# Editing a minibinder against DNA polymerase III subunit chi

The binder covers a patch of DNA polymerase III subunit chi, from Oceanospirillales, where loops run beside helices. The loops offer a phenylalanine, prolines, histidines and some charged side chains, while the helices add tryptophans and acidic residues. The binder is a helical miniprotein of 77 residues.

Target sequence: MTRIDFHILSCTGFNEAAHYVCRLTEKAWAAGHSVLIYCDEDWLQGLDEHLWSFRPDAFVPHHPLSDGETRVNLTCSEDCGGHHDVLISLAHQQPPHFSRFNRLIEVVFEAPELKAAKRAHYRFYQERGYPLQNQRV

Starting binder: NSGISVEEALEIARELAKENPSFKGFLEEVAGYPPSLARKHARRAAKFFEKEFGVSLDNAEEAIMLAVEETREAMAQ

Predicted structure:
Amino acid sequence: MTRIDFHILSCTGFNEAAHYVCRLTEKAWAAGHSVLIYCDEDWLQGLDEHLWSFRPDAFVPHHPLSDGETRVNLTCSEDCGGHHDVLISLAHQQPPHFSRFNRLIEVVFEAPELKAAKRAHYRFYQERGYPLQNQRV
Amino acid sequence: NSGISVEEALEIARELAKENPSFKGFLEEVAGYPPSLARKHARRAAKFFEKEFGVSLDNAEEAIMLAVEETREAMAQ
Repeated sequence: MTRIDFHILSCTGFNEAAHYVCRLTEKAWAAGHSVLIYCDEDWLQGLDEHLWSFRPDAFVPHHPLSDGETRVNLTCSEDCGGHHDVLISLAHQQPPHFSRFNRLIEVVFEAPELKAAKRAHYRFYQERGYPLQNQRV
Repeated sequence: NSGISVEEALEIARELAKENPSFKGFLEEVAGYPPSLARKHARRAAKFFEKEFGVSLDNAEEAIMLAVEETREAMAQ
């Protein structure tokens, strides 16, 4: 059963949230996990670029899933490829195939529409009895 | 202008792999990629070499590809 964590950031903007997602992805990748990053279409390129530059000496291999499946991919679509380990969601839409994954991390920052969307995601998971945890970061 | 050669950049890549587990892991993972995908990743990593060591992008890309090949050969043993 998918373990679901909500990571609640105090920042108000995408750039700081993207940086956090990059650090989280690097940790998971270094620990041997596969990672799919699910995000709004408008944020995909920014996250892809951030992952190359968020720390000067980070070298996480990655690219959009549409360009080919690797251990770390990014997507804004329903396609998960062969990923089923770690799903990180920085998106207004609930990830449609989250239950295929061992872990889902919902990333929330201080933007009203995103917070409202993430509250709806939280209620959905809670109503269905998924293991849920929250942490402020 | 002479700049840093591919051979000098390769030595930098070897030393970086000893000191930076992220770069070592990068080389090991990219060594399993098809050549065009490996080169795409090498080009992106080459930006670090250009910025940090003053290696031209073309020379850094080629040096990183050589380091990827060395890693592939080592892993095949």

Every structure here is modelled, and every effect on binding comes from calculation rather than measurement. Each design makes one edit to the running best, which at first is the starting binder.

1. What happens if phenylalanine 26 changes to isoleucine? Binder Phe26, in helix 2, rests against the target's Trp52, Phe59 and Pro61. Prediction: binding is much weaker, and the edit is dropped. The model finds no reliable placement for the binder, so the new contacts are unknown. A short, branched side chain probably cannot fill the space of a flat ring.

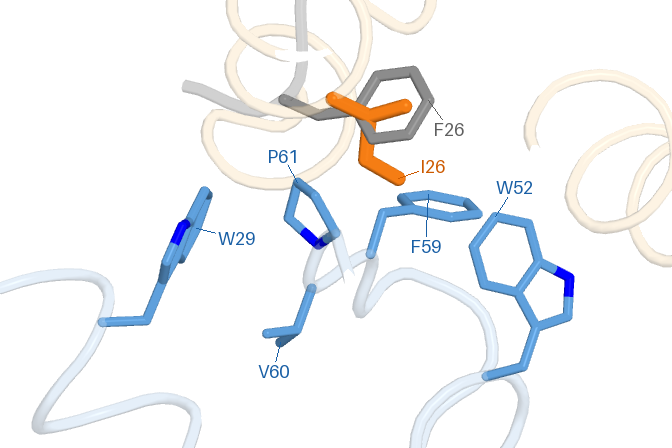
Phenylalanine 26 to isoleucine near target Trp52, Phe59 and Pro61, with the old side chain gray, the new one orange and target residues blue. Each close-up shows one of several predicted models, with close polar atoms joined by dashes; only those that persist from model to model count as bonds in the text.

2. What comes of changing phenylalanine 48 to tyrosine? This ring in binder helix 3 lies along the target's Pro56, Asp57 and Phe59. Prediction: binding is essentially unchanged, so the starting binder stays. Tyrosine keeps the same partners, and binder His41 adds a contact with target His63. The extra hydroxyl seems to be accommodated without offering an advantage.

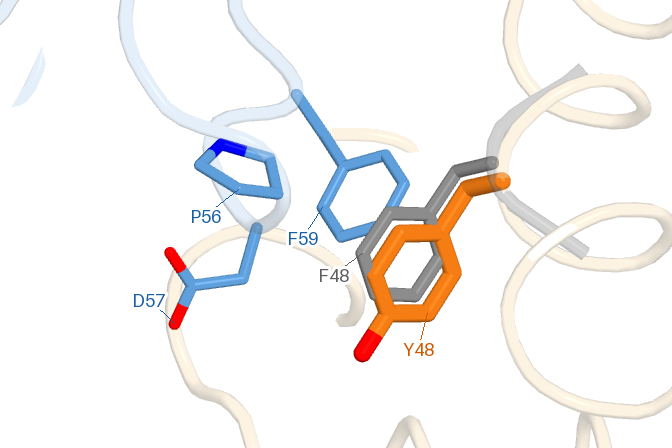
Phenylalanine 48 to tyrosine, with target Pro56, Asp57 and Phe59.

3. How does phenylalanine 26 to leucine fare? The binder's ring again starts out against target Trp52, Phe59 and Pro61. Prediction: the edit is computed to be unfavorable and is set aside. Leucine reaches Phe59 and Pro61 but misses Trp52, and binder Val30 loses Pro61. Leucine's shape may suit the space better than isoleucine's, though neither supplies a broad aromatic face.

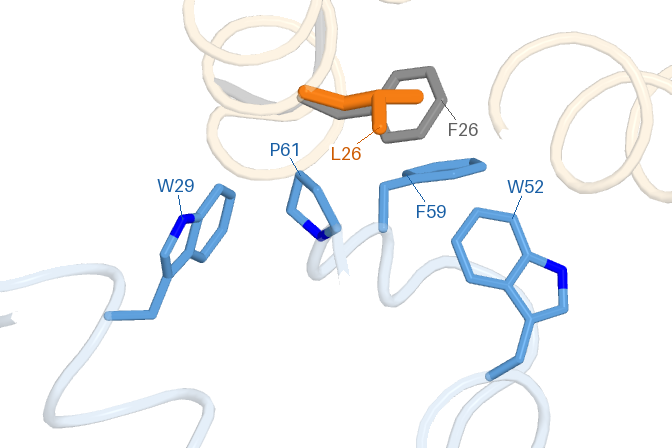
Phenylalanine 26 to leucine, with target Trp29, Trp52, Phe59 and Pro61.

4. What does leucine 16 to isoleucine do? From helix 1, binder Leu16 touches the target's Phe59. Prediction: binding is weaker, and leucine stays. Isoleucine makes no lasting contact with the target, and binder His41 slips off target Trp52. The two isomers are equally large, but branching closer to the backbone probably leaves isoleucine less able to reach Phe59.

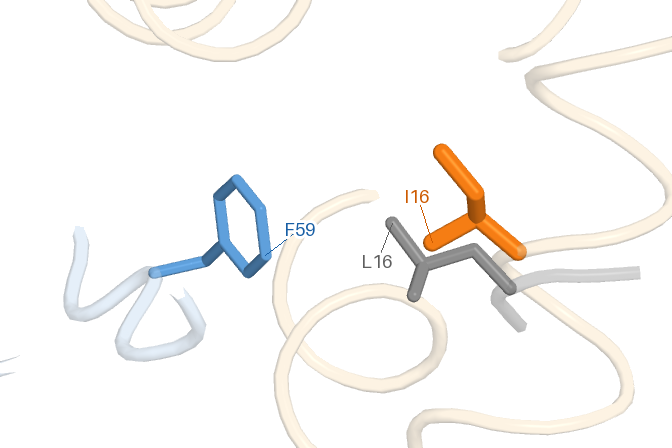
Leucine 16 to isoleucine, with target Phe59.

5. What follows from phenylalanine 23 to tryptophan? Phe23, in binder helix 2, also leans on target Phe59. Prediction: this design binds more weakly than the running best and is not kept. Tryptophan still meets Phe59, but binder Leu16 and Ala45 no longer do, and binder Asn20 loses its hydrogen bond to the target's Asp57 backbone. The larger ring seems to displace its neighbors.

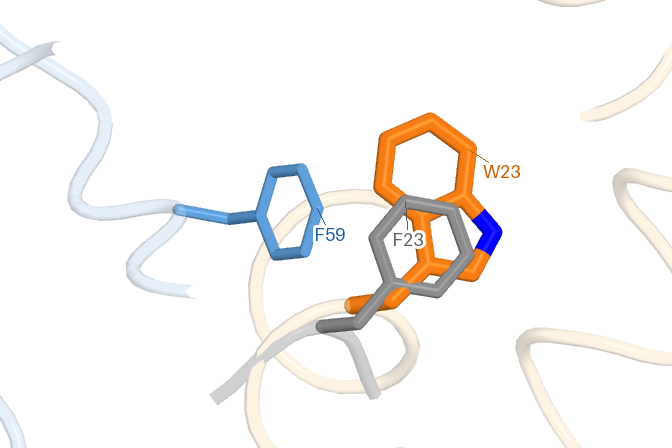
Phenylalanine 23 to tryptophan, with target Phe59.

6. What is the effect of alanine 45 to leucine? The methyl group of Ala45, in binder helix 3, sits against target Phe59. Prediction: the edit is computed to be strongly unfavorable, so alanine remains. Leucine touches Phe59 too, but binder Leu16 loses that ring and binder Phe48 loses target Asp57. The small alanine probably leaves the room that Phe59 needs to settle among its other partners.

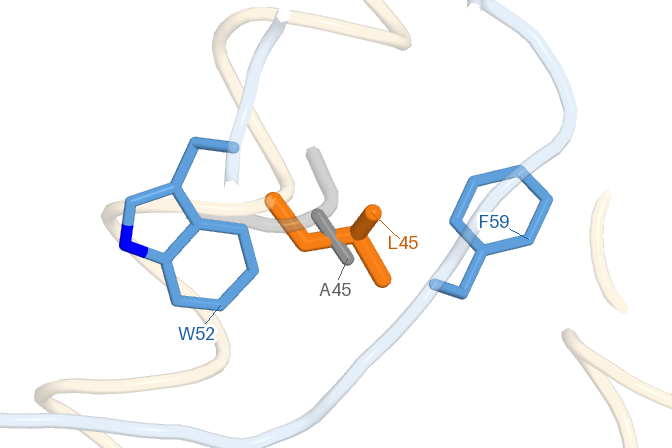
Alanine 45 to leucine, with target Trp52 and Phe59.

7. How does the interface respond to asparagine 20 to isoleucine? Asn20, in a binder loop, hydrogen bonds to the backbone of target Asp57. Prediction: binding is far weaker, and the edit is discarded. Isoleucine has no regular partner on the target. Binder Ser22 shifts its hydrogen bond from the target's Phe59 backbone to that of Asp57, and binder Leu16 loses Phe59. A hydrocarbon side chain cannot replace the amide's bond, which may hold this loop in register.

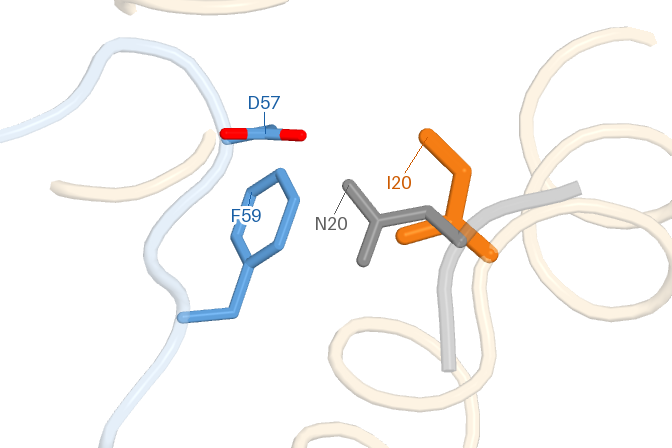
Asparagine 20 to isoleucine, with target Asp57 and Phe59.

8. What happens with tyrosine 33 to serine? Tyr33 extends from a binder loop to cover the target's Pro61 and Thr70. Prediction: binding weakens sharply, so tyrosine is retained. Serine falls short of the target, while binder Phe26 loses target Trp52 and binder Val30 loses Pro61. Aromatic rings stack well against proline, and removing this one appears to loosen the surrounding interface.

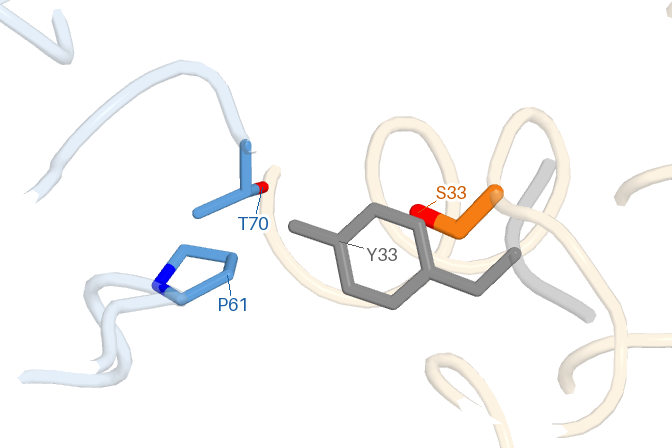
Tyrosine 33 to serine, with target Pro61 and Thr70.

9. What comes of glycine 25 to arginine? Gly25, in binder helix 2, only grazes the target's Trp29. Prediction: binding is stronger, and this design becomes the running best. Arginine lies against target Trp29 and Ala30. Binder Arg44 and Ala45 make new contacts with target Trp52, although binder His41 loses that ring and binder Ser22 loses its bond to the target's Phe59 backbone. The likely benefit is a long, flexible side chain covering surface that glycine left open.

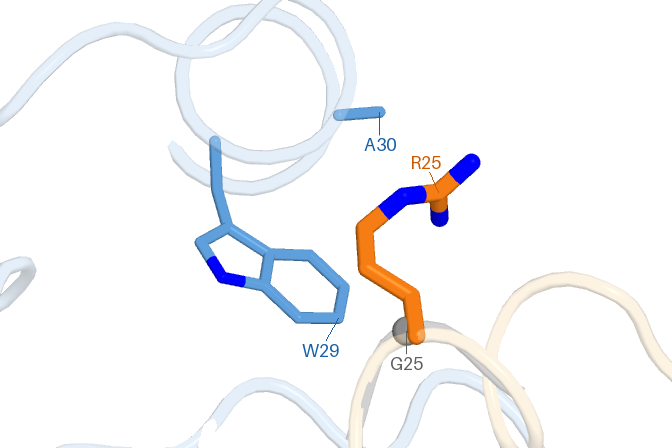
Glycine 25 to arginine, with target Trp29 and Ala30.

10. What does valine 55 to isoleucine do? Val55 sits in a binder loop and makes no consistent contact with the target. Prediction: the edit is computed to be about neutral, and the Arg25 design carries on without it. Isoleucine is also out of reach of the target, as might be expected for a conservative change away from the interface.

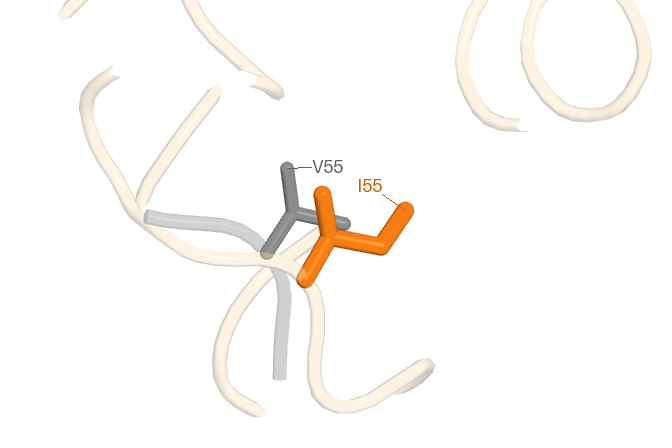
Valine 55 to isoleucine, with no target residue near enough to be drawn.

11. How does glutamate 29 to glycine fare? Glu29, in binder helix 2, hydrogen bonds to target Trp29, touches target Pro61 and forms a salt bridge with target Arg71. Prediction: binding is much weaker, and the edit is rejected. Glycine keeps none of these interactions, and binder Asn20 also loses its bond to the target's Asp57 backbone. The missing carboxylate is the likely cause, perhaps compounded by glycine's tendency to loosen helices.

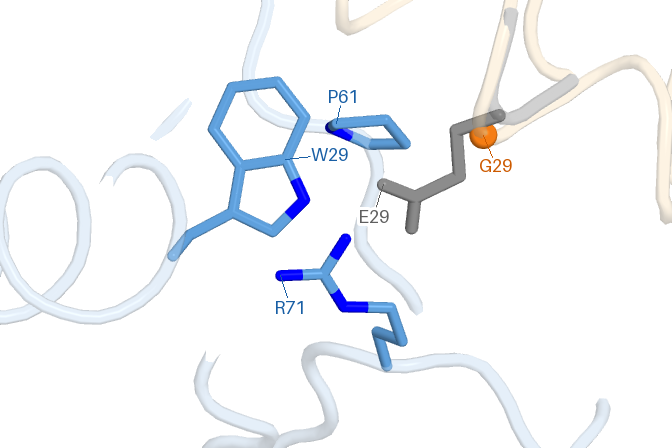
Glutamate 29 to glycine, with target Trp29, Pro61 and Arg71.

12. What follows from asparagine 20 to lysine? The binder's loop asparagine bonds to the backbone of target Asp57. Prediction: the edit is computed to be highly unfavorable and goes no further. Lysine forms a salt bridge with Asp57, while the bond to its backbone passes to binder Ser22. Together with the isoleucine result, this suggests that the short amide's geometry matters more here than pairing opposite charges.

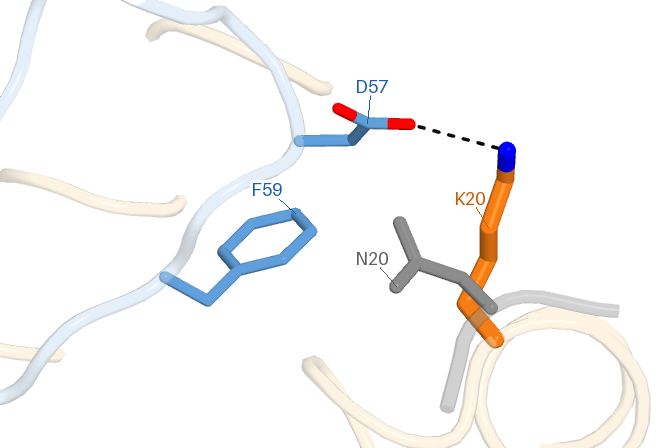
Asparagine 20 to lysine, with target Asp57 and Phe59.

13. What is the effect of arginine 25 to tyrosine? In the running best, binder Arg25 covers the target's Trp29 and Ala30. Prediction: binding falls off steeply, so arginine stays. Tyrosine touches Trp29 but misses Ala30. Binder Arg44 loses hydrogen bonds to target Trp52 and His62, and binder Ala45 loses Trp52. A stiff ring may follow this surface less well than arginine, whose positive charge can also interact favorably with tryptophan.

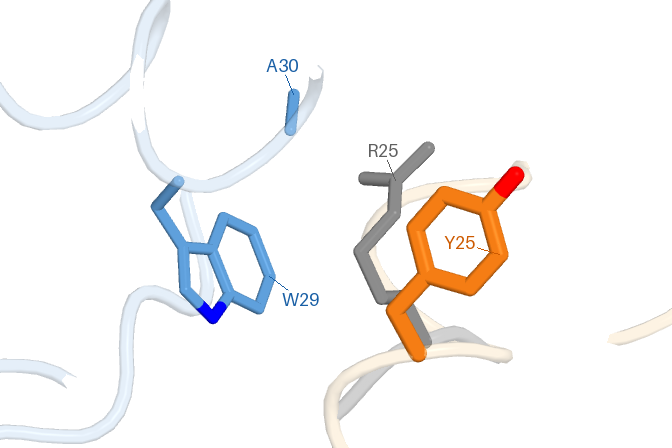
Arginine 25 to tyrosine, with target Trp29 and Ala30.

14. What happens if glutamate 29 changes to phenylalanine? Binder Glu29 bridges the target's Trp29 and Arg71 while resting on its Pro61. Prediction: binding is far weaker, and glutamate is kept. The modelled complex is too uncertain for its contacts to be read. Phenylalanine can form neither the hydrogen bond nor the salt bridge, so bulk is apparently no substitute for the acid.

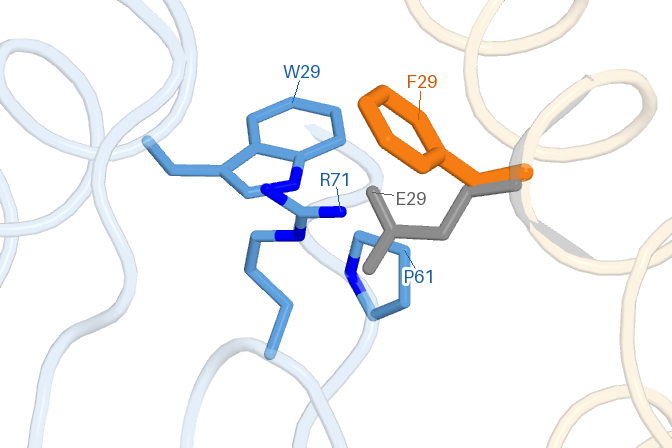
Glutamate 29 to phenylalanine, with target Trp29, Pro61 and Arg71.

15. How does the interface respond to lysine 40 to tyrosine? Lys40, in binder helix 3, paired with target Asp67 at the start but has no stable partner in the running best. Prediction: the edit is computed to be strongly favorable, and it joins Arg25 in a new running best. Tyrosine settles against target His63, and binder His41 regains target Trp52. Binder Arg44 moves its salt bridge from target Asp48 to Glu49, giving up its hydrogen bonds to Trp52 and His62. Replacing an idle lysine with a ring against histidine plausibly drives the gain.

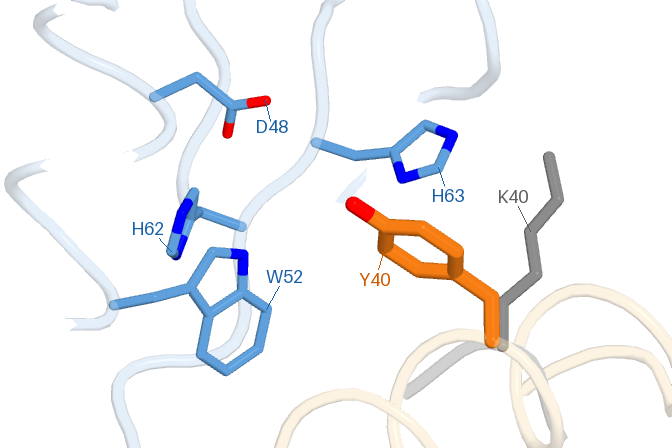
Lysine 40 to tyrosine, with target Asp48, Trp52, His62 and His63.

16. What does phenylalanine 26 to aspartate do? Binder Phe26 now sits against the target's Phe59 and Pro61. Prediction: binding is much weaker, and the ring stays. No dependable binding arrangement emerges from the model. Aspartate would put a charge among nonpolar side chains, a probable cost on top of losing the ring.

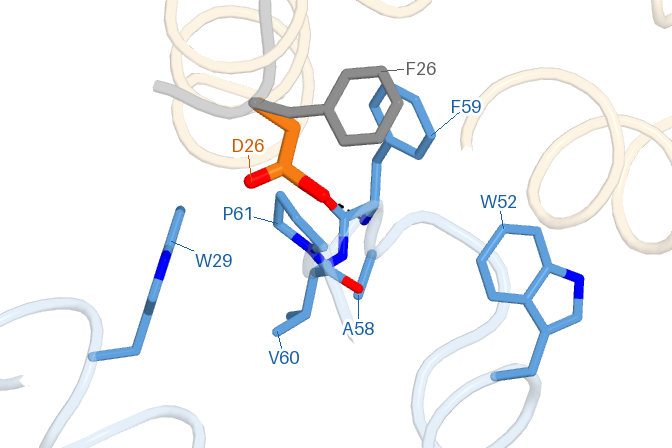
Phenylalanine 26 to aspartate, with target Trp52, Phe59 and Pro61.

17. What comes of glutamate 29 to aspartate? The binder's glutamate still engages target Trp29, Pro61 and Arg71. Prediction: binding is about the same, so the running best keeps glutamate. Although shorter, aspartate preserves the hydrogen bond to Trp29, the contact with Pro61 and the salt bridge with Arg71. Set beside glycine and phenylalanine, it points to the carboxylate as the feature that counts.

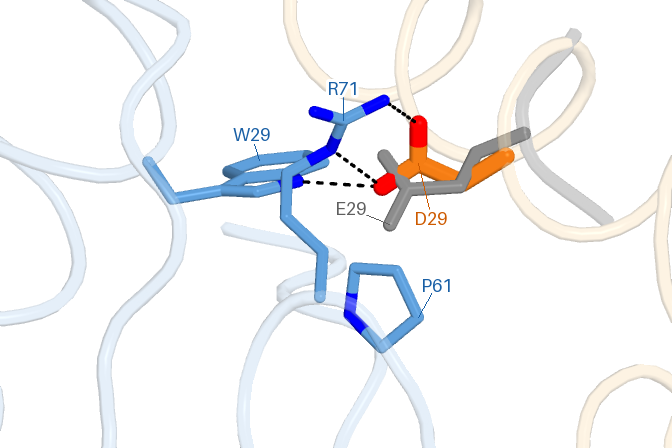
Glutamate 29 to aspartate, with target Trp29, Pro61 and Arg71.

18. How does phenylalanine 48 to tryptophan fare? Binder Phe48 continues to lie along target Pro56, Asp57 and Phe59. Prediction: the edit is computed to be very unfavorable and is left out. Tryptophan keeps those partners, while binder Arg44 trades its salt bridge with target Glu49 for a hydrogen bond to target His62. The contacts hardly explain so large a drop, though a double ring may fit poorly where tyrosine was tolerated.

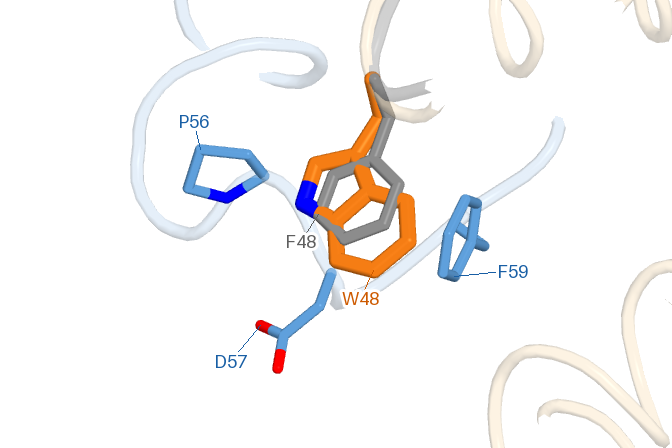
Phenylalanine 48 to tryptophan, with target Pro56, Asp57 and Phe59.

The best design overall is design 15, which carries glycine 25 to arginine and lysine 40 to tyrosine. Its interface is modelled with confidence, and its predicted binding is far stronger than the starting binder's.

Final binder: NSGISVEEALEIARELAKENPSFKRFLEEVAGYPPSLARYHARRAAKFFEKEFGVSLDNAEEAIMLAVEETREAMAQ

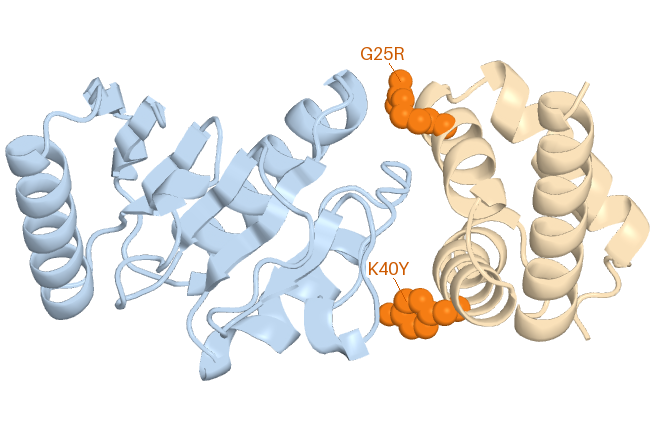
The whole final complex, with the target pale blue, the binder pale orange and the side chains that differ from the start shown as orange spheres.

So what does this target want from a binder? The predictions favor a close-fitting nonpolar pocket around its Phe59, built from binder Leu16, Phe23, Phe26, a small Ala45 and phenylalanine or tyrosine at 48. They also favor aromatic cover for target Pro61, supplied by binder Phe26 and Tyr33.

Around that core, the preferred binder has asparagine at 20 for the target's Asp57 backbone, and either acidic residue at 29 for target Trp29 and Arg71. The predicted gains come from surface that was little used, with binder Arg25 over target Trp29 and Ala30, and binder Tyr40 against target His63. Binder His41 and Arg44 also meet target Trp52, but neither was edited, so their importance is untested.

The predictions argue against crowding the pocket with tryptophan at binder positions 23 or 48 or leucine at 45, and against giving up the rings at 26 and 33. They also disfavor isoleucine at 16, tyrosine at 25, removing the acid at 29, and exchanging the backbone hydrogen bond at 20 for a nonpolar side chain or even a salt bridge.